The target is a CENP-V/GFA domain-containing protein, or possibly one domain of it, with this sequence: MAPKDYTGGCHCGLIRWTARIDLENNPTGKCNCTSCLKTRAWELLVAPSDFALHPSSDPANLTDYTFGSKRVHHLFCKTCGVRSFGRGDLPGWLGEFVAVSVVCLEGVSDAEMAGLEVVFRNGREDRYGEEPAVTGHL

Its binding site is a surface of strands and loops, met by a 64-residue helical minibinder that starts as: QSAEAALQRYAFQAGNPAEQLDELERALRDLDDGEDDEFSEDERDKLRRALEYARSNVQKKLAQ

In silico complex, binder last:
């Protein structure tokens, strides 16, 4: 299946974007780091060139939360609190990437969403490309 | 191909699982052959583990 453009965004509509994704083939991810666990993150990773914030979405309407090395930006709609996407730069693994929230994609049915591949990541130990020991709560 | 490039393609541009498996296996061989002067021993170990995990996930997909 070829990649397609998907729209998505937060709940209140203030943050809207497009992402180019091959939903059938690209793995989705769940990370065990404390931030990802508390926000219930379930994400697709794309190259930055495959993501675009809608021109009407003002970046000033995003709360930008970082911690530790500050290489990953957790971006929340300042009005409704939804974290519909984030971005990062992790040299030695993936470099620059955009993470879109799977549940914030539009035009994806519940059945399609339930069938997506999930890969678990061990972000708690800074080993993002490795399997975590425990995954049943993610 | 470098280990990072293989991981990027797996994460961003996943295609035919058989082709992905071939690329991941080549990246593992290249890493084991010591061609990578750019990475410390610790970095090489982390990249190897990431490639092995990606391979395992692609192998599961092929088995379905």
């Amino acid at each position: 299946m070829a990649p397609k453009d998907y729209t998505g965004g937060c709940h209140c509509g203030l943050i809207r974007w497009t992402a180019r994704i091959d939903l059938e083939n690209n793995p989705t991810g769940k990370c065990n780091c404390t931030s990802c666990l508390k926000t219930r993150a379930w994400e697709l990773l794309v190259a930055p060139s495959d993501f675009a914030l809608h021109p009407s979405s003002d970046p000033a309407n995003l709360t930008d939360y970082t911690f530790g090395s500050k290489r990953v930006h957790h971006l929340f709609c300042k009005t409704c609190g939804v974290r519909s996407f984030g971005r990062g730069d992790l040299p030695g693994w993936l470099g620059e990437f955009v993470a879109v929230s799977v549940v914030c994609l539009e035009g994806v049915s519940d059945a399609e969403m339930a069938g997506l591949e999930v890969v678990f990541r061990n972000g708690r130990e800074d080993r993002y490309g490795e399997e975590p020991a425990v995954t049943g709560h993610l | 191909q470098s280990a990072e490039a293989a991981l990027q393609r797996y994460a961003f541009q996943a295609g035919n699982p058989a082709e992905q498996l071939d690329e991941l296996e080549r990246a593992l061989r290249d890493l084991d052959d010591g061609e990578d002067d750019e990475f410390s021993e610790d970095e090489r170990d982390k990249l190897r583990r990431a490639l092995e995990y990606a391979r395992s996930n692609v192998q599961k997909k092929l088995a379905q």

The site offers hydrophobic side chains around the target's Leu45, Trp93 and Phe97, and a more charged stretch from Glu117 to Glu131. From its first helix, the binder sets Phe12 against the target's Leu45 and Phe97. From its third, Tyr53 lies across the target's Val119 and Lys61 pairs with Glu117. All structures and effects on binding here are computational judgments, not measurements. Each round changes the baseline, the best binder so far.

Do tyrosine in place of Phe12, valine in place of Ala50 and methionine in place of Tyr53 push affinity up or down? Far down, by prediction, and the starting design stays. Phe12 occupied a hydrophobic patch, Ala50 touched the target's Gly129, and Tyr53 hydrogen-bonded to its Phe120 backbone. Disturbing both aromatic residues may be too much, but the variant cannot be placed reliably enough to tell.

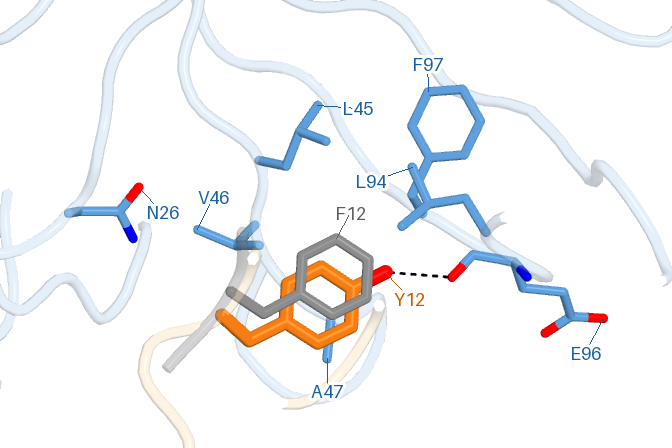
Tyrosine in place of Phe12, with the old side chain gray, the new one orange, and target residues including Leu45 and Phe97 blue. Throughout, dashed lines are the polar contacts of just the one model drawn; the discussion ignores those that don't recur across predictions.

With aspartate in place of Gly15 and methionine in place of Lys61, would the complex be more or less stable? Much less stable, the prediction says. Gly15, in the loop after the first helix, only grazed the target's Asn25, while Lys61 made a salt bridge that methionine cannot. No dependable pose emerges, so either change could be responsible, and both are dropped.

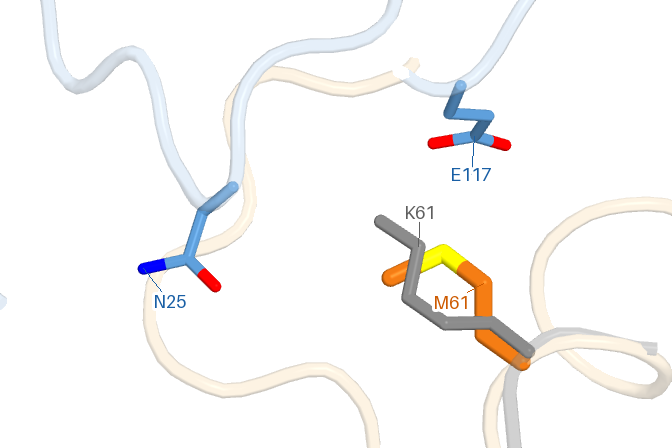
Methionine in place of Lys61, laid onto the earlier pose beside the target's Asn25 and Glu117.

Can you tell me whether histidine in place of Ala14, serine in place of Arg49 and glutamine in place of Ala50 improve affinity? Yes, predicted affinity improves, and this becomes the baseline. In the loop, position 14 trades the target's Asn25 and Asn26 for a hydrogen bond to Asp50. On the third helix, Ser49 bonds to the target's Gly129 backbone, giving up a salt bridge with Glu130 but escaping the like charge of Arg127. Gln50 reaches the target's Trp93 and Tyr128. The credit cannot be divided.

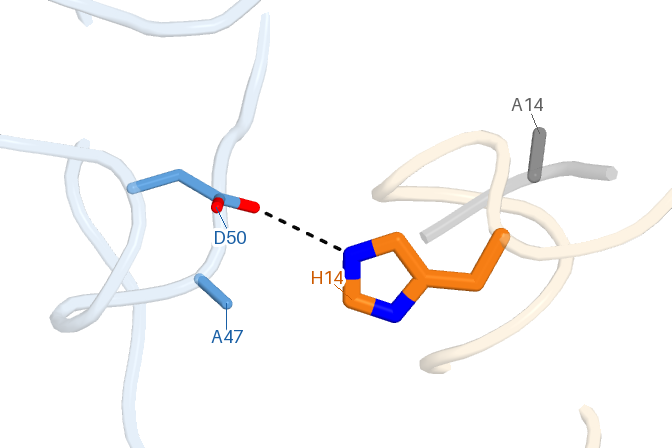
Histidine in place of Ala14 near the target's Ala47 and Asp50, with the old binder laid onto the new pose.

Could isoleucine in place of both Leu7 and Gln8 boost binding? No, it is predicted to reduce binding sharply, so the baseline holds. Leu7 rested on the target's Trp93, and Gln8 hydrogen-bonded to its Leu94 backbone. Isoleucine's side chain cannot make that bond, and its branching may fit this helix poorly, though there is no trustworthy pose to check.

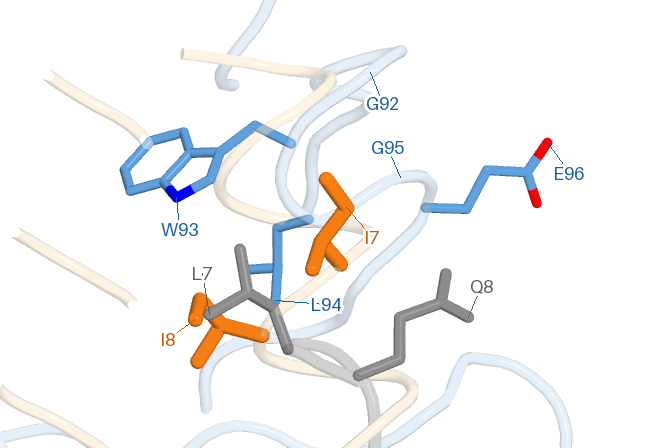
Isoleucine in place of Leu7 and Gln8, laid onto the earlier pose by the target's Trp93 and Leu94.

Suppose we have glycine in place of Ala11, tyrosine in place of Gln13 and alanine in place of Gln50: what happens to binding? Computed binding decreases greatly, and none is kept. Loop position 13 leaves the target's Asn25, Asn26 and Pro27 for Pro3, Ile21, Asp22 and Asp50. Ala50 retains the target's Trp93 but loses Tyr128. Position 11 makes little contact either way, although glycine may loosen the first helix.

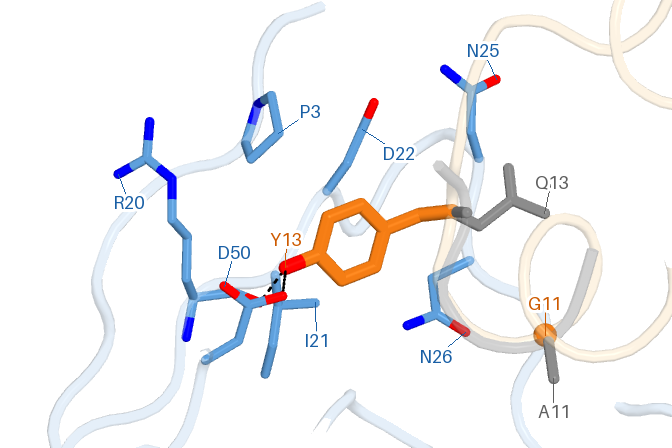
Tyrosine in place of Gln13 and glycine in place of Ala11, with the target's Pro3, Ile21, Asp22 and Asp50.

How would you classify binding with glycine in place of Gln13: increased, decreased or unchanged? Increased, by prediction, and glycine joins the baseline. Glutamine pressed against the target's Asn25, Asn26 and Pro27, which glycine merely brushes, and the binder's Gln50 exchanges packing on the target's Tyr128 for a hydrogen bond to Trp93. This lone change suggests that the loop benefits from less bulk or more backbone freedom.

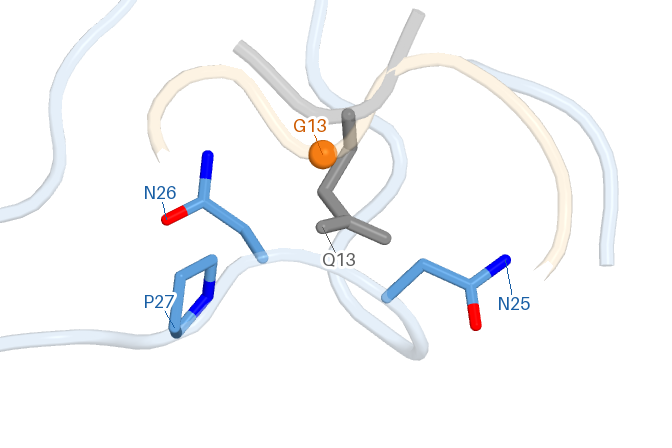
Glycine in place of Gln13 beside the target's Asn25, Asn26 and Pro27.

Which way do leucine in place of Pro17 and leucine in place of Ser49 push affinity? Neither way, it seems from the prediction, so the baseline stays. Leu17, on the second helix, has no lasting target contact, and proline had hardly any. Leu49 loses the bond to the target's Gly129, perhaps offset elsewhere, as where His14 bonds to the target's Asp50.

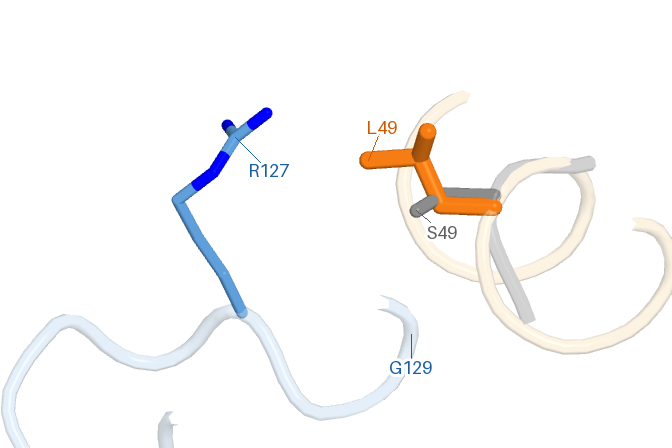
Leucine in place of Ser49 near the target's Arg127 and Gly129.

If histidine went in place of Glu43 and phenylalanine in place of Lys46, would the complex be more or less stable? More stable, as modelled, and both are carried forward. On the third helix, His43 hydrogen-bonds to the target's Gly92 backbone, where glutamate had no steady partner. Position 46 swaps a salt bridge with the target's Asp126 for packing against Trp93. Ring against ring plausibly buries more hydrophobic surface, but neither change is tested alone.

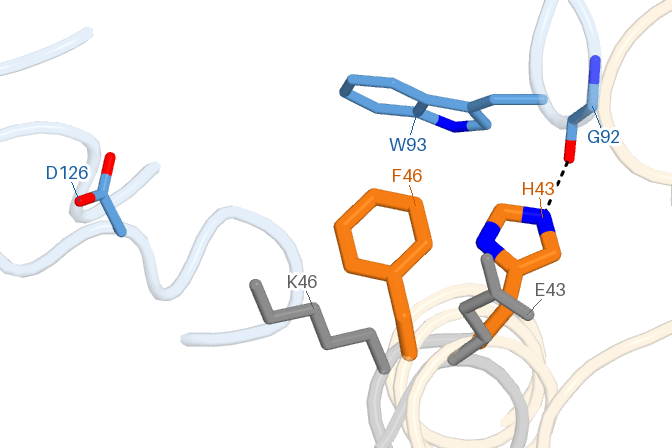
Phenylalanine in place of Lys46 and histidine in place of Glu43, with the target's Gly92, Trp93 and Asp126.

Does alanine in place of Gln50 improve affinity? No, predicted affinity is steady, and glutamine stays. Alanine gives up packing against the target's Trp93 and Tyr128 and a hydrogen bond to Arg121. Those contacts apparently add little on balance, so a well-connected residue is not always a necessary one.

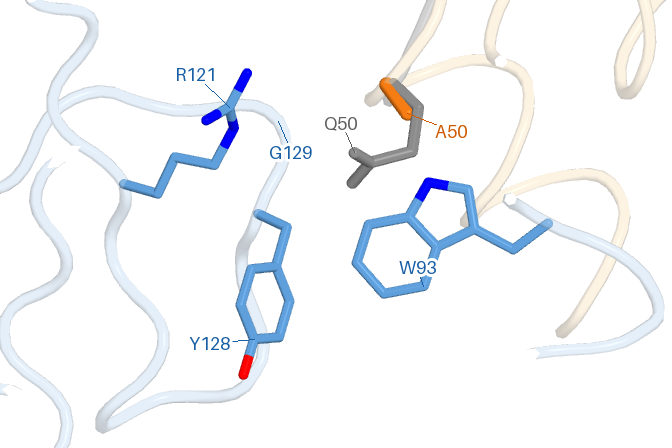
Alanine in place of Gln50 among the target's Trp93, Arg121 and Tyr128.

Could alanine in place of Gln8, isoleucine in place of Ala11 and tyrosine in place of Asn57 boost binding? No, they are expected to reduce it, and are set aside. Ala8 loses the bond to the target's Leu94 backbone. Where contact was faint, Ile11 now meets the target's Leu45 and Leu94, and Tyr57, on the third helix, meets its Val119 and bonds to Phe120. The lost bond or added crowding may outweigh these gains.

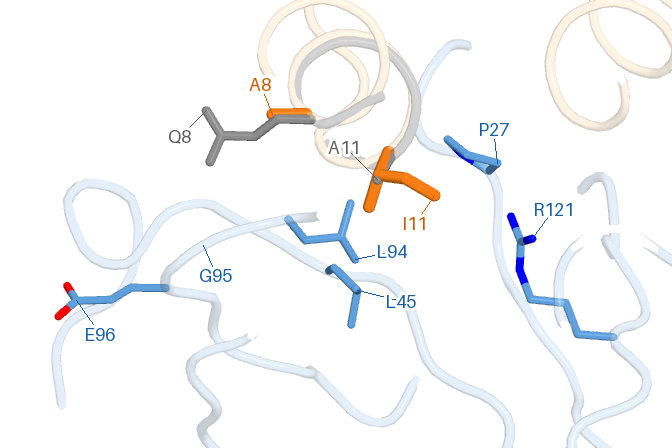
Isoleucine in place of Ala11 and alanine in place of Gln8, by the target's Leu45 and Leu94.

What happens to binding with methionine in place of both Gln8 and Gln50? Predicted binding stays put, as does the baseline. Hydrogen bonds to the target's Leu94 and Arg121 disappear, but Met50 still covers its Trp93 and Tyr128, and the binder's Leu7 regains contact with that tryptophan. Neither bond appears indispensable.

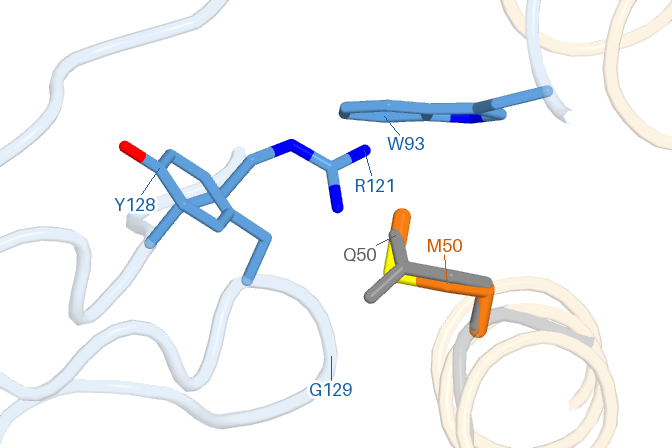
Methionine in place of Gln50 with the target's Trp93, Arg121 and Tyr128.

Is binding increased, decreased or unchanged by tyrosine in place of Gly13 and asparagine in place of Tyr53? Greatly decreased, in the prediction, and neither is kept. Tyr53 spanned the target's Val119, Arg121 and Gly129 through Glu131 while bonding to the Phe120 backbone; the shorter asparagine scarcely reaches that surface. Tyr13 adds bulk against the target's Asp22, Asn25 and Asn26. Both changes could contribute.

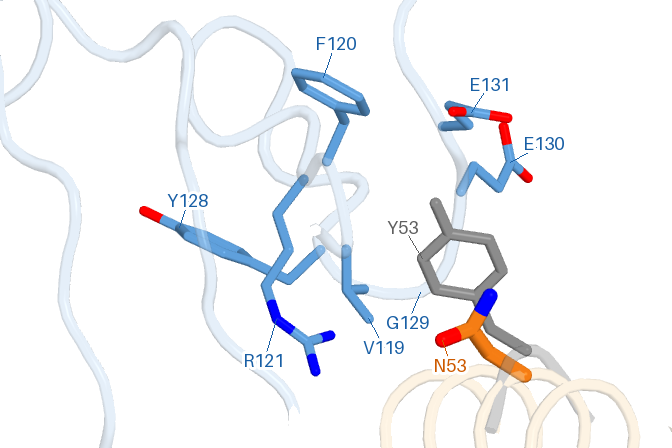
Asparagine in place of Tyr53 beside the target's Val119, Phe120, Arg121 and Glu130.

In your view, does glutamate in place of Lys61 push affinity up or down? Down, as computed, so lysine remains. The salt bridge with the target's Glu117 becomes a meeting of negative charges. With nothing else changed, replacing attraction with repulsion is the likely cause.

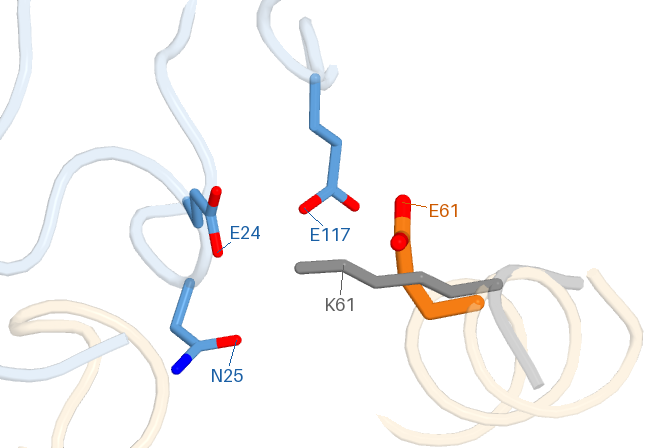
Glutamate in place of Lys61 near the target's Glu24, Asn25 and Glu117.

Would leucine in place of Phe46, leucine in place of Tyr53 and histidine in place of Asn57 make the complex more or less stable? Less stable, by prediction, and the baseline stands. Leu46 still touches the target's Trp93, and His57 gains a hydrogen bond to its Glu117. Leu53 keeps the target's Val119 and Arg121 but loses the Phe120 bond and the stretch from Gly129 to Glu131, a plausible though unisolated cause.

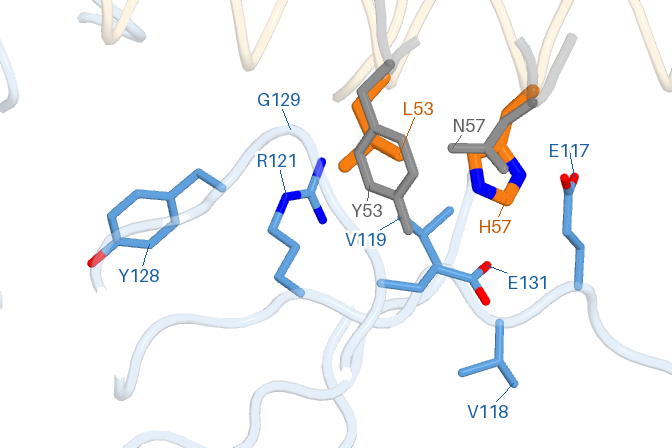
Leucine in place of Tyr53 and histidine in place of Asn57, with the target's Glu117, Val119 and Arg121.

Do tryptophan in place of Phe12 and histidine in place of Gly13 improve affinity? No, predicted affinity drops steeply, and both are discarded. Trp12 meets the same target residues as phenylalanine, while His13 adds hydrogen bonds to the target's Asp22 and Asn26. The contacts do not explain the drop; strain from the larger side chains is one possibility.

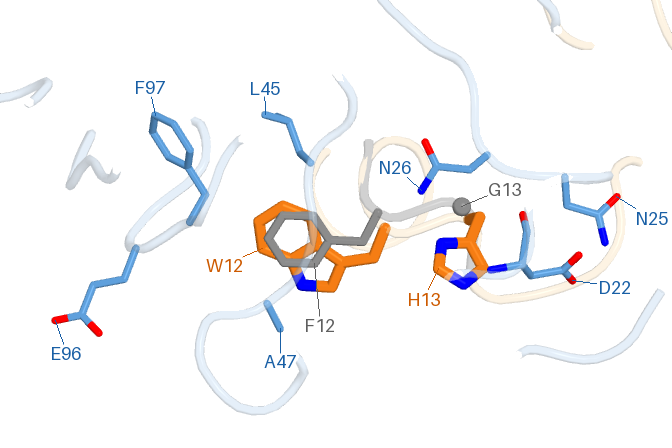
Tryptophan in place of Phe12 and histidine in place of Gly13, by the target's Asp22, Asn26, Leu45 and Phe97.

Might lysine in place of Phe12, leucine in place of Gly13 and aspartate in place of Asn16 boost binding? No, modelled binding is far weaker, leaving the baseline as it is. Lysine brings charge to a position that faced the target's hydrophobic Leu45 and Phe97, and the loop changes replace residues that only skimmed its Asn25. Without a reliable pose, any explanation is tentative.

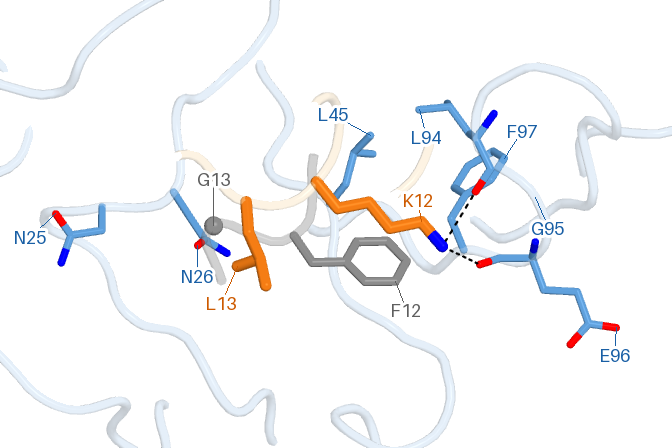
Lysine in place of Phe12 and leucine in place of Gly13, with the target's Asn25, Leu45 and Phe97.

Take tryptophan in place of Leu7, tyrosine in place of His43 and tyrosine in place of Asn57: what happens to binding? It is predicted to decrease greatly, so none goes forward. Trp7 makes fuller contact with the target's Trp93 and Leu94, Tyr43 keeps the bond to its Gly92, and Tyr57 settles against its Pro27, Glu117 and Val119. Yet the binder's Tyr53 loses its backbone hydrogen bond and some packing, suggesting that the added rings dislodge it.

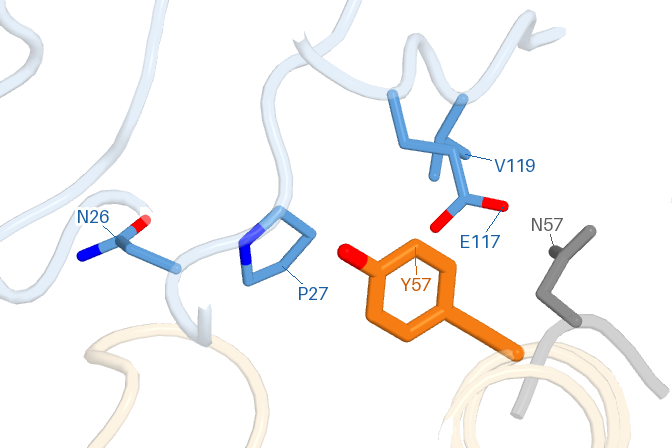
Tyrosine in place of Asn57 near the target's Pro27, Glu117 and Val119.

How would you classify the effect on binding of leucine in place of Gln50, methionine in place of Asn57 and arginine in place of Lys61? About unchanged, as computed, and the baseline is retained. Leu50 keeps the target's Trp93 and Tyr128 without the Arg121 bond, Met57 leans on its Glu117 and Val119, and Arg61 preserves the salt bridge while reaching its Asn25. The extra contacts bring no evident advantage.

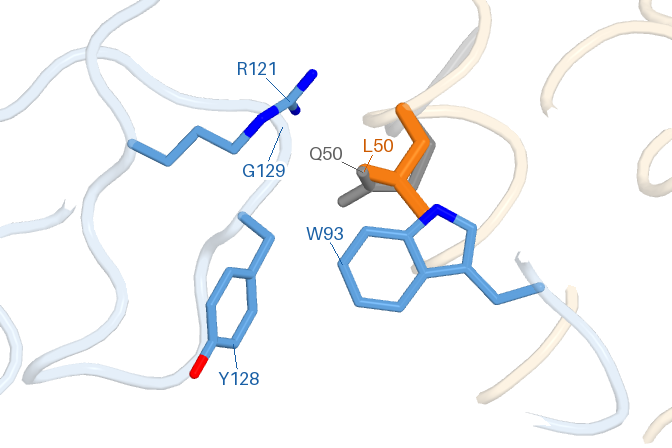
Leucine in place of Gln50 with the target's Trp93, Arg121, Tyr128 and Gly129.

The best design is therefore the one from the eighth round, carrying Gly13, His14, His43, Phe46, Ser49 and Gln50. It has a confidently modelled interface and is predicted to bind far better than the start. Its sequence is: QSAEAALQRYAFGHGNPAEQLDELERALRDLDDGEDDEFSEDHRDFLRSQLEYARSNVQKKLAQ

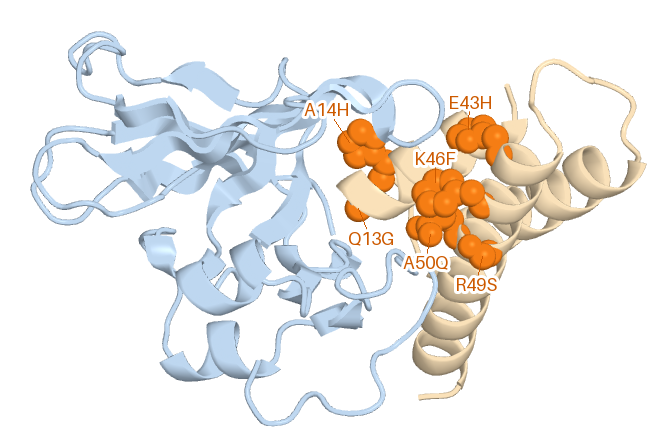
The whole final complex, with the target pale blue, the binder pale orange, and side chains that differ from the start as orange spheres.

So what does this target want from a binder? The predictions favor phenylalanine at 12, against the target's Leu45, Val46, Ala47 and Phe97, and tyrosine at 53, whose ring covers the surface around the target's Val119 while it bonds to the Phe120 backbone. Every replacement of either fares worse, though always alongside other changes. They also favor glycine at 13, a positive side chain at 61 facing the target's Glu117, and histidine at 43 together with phenylalanine at 46 against its Gly92 and Trp93. The binder's Glu4, Gln8 and Tyr10 complete the interface, while position 50 appears to tolerate glutamine, alanine, methionine or leucine.

The predictions argue against negative charge at 61 and bulk at 13 and, less cleanly, against shortening Tyr53, putting charge at 12, or adding large rings at 7 and 57. On this surface, more contact does not by itself mean better predicted binding.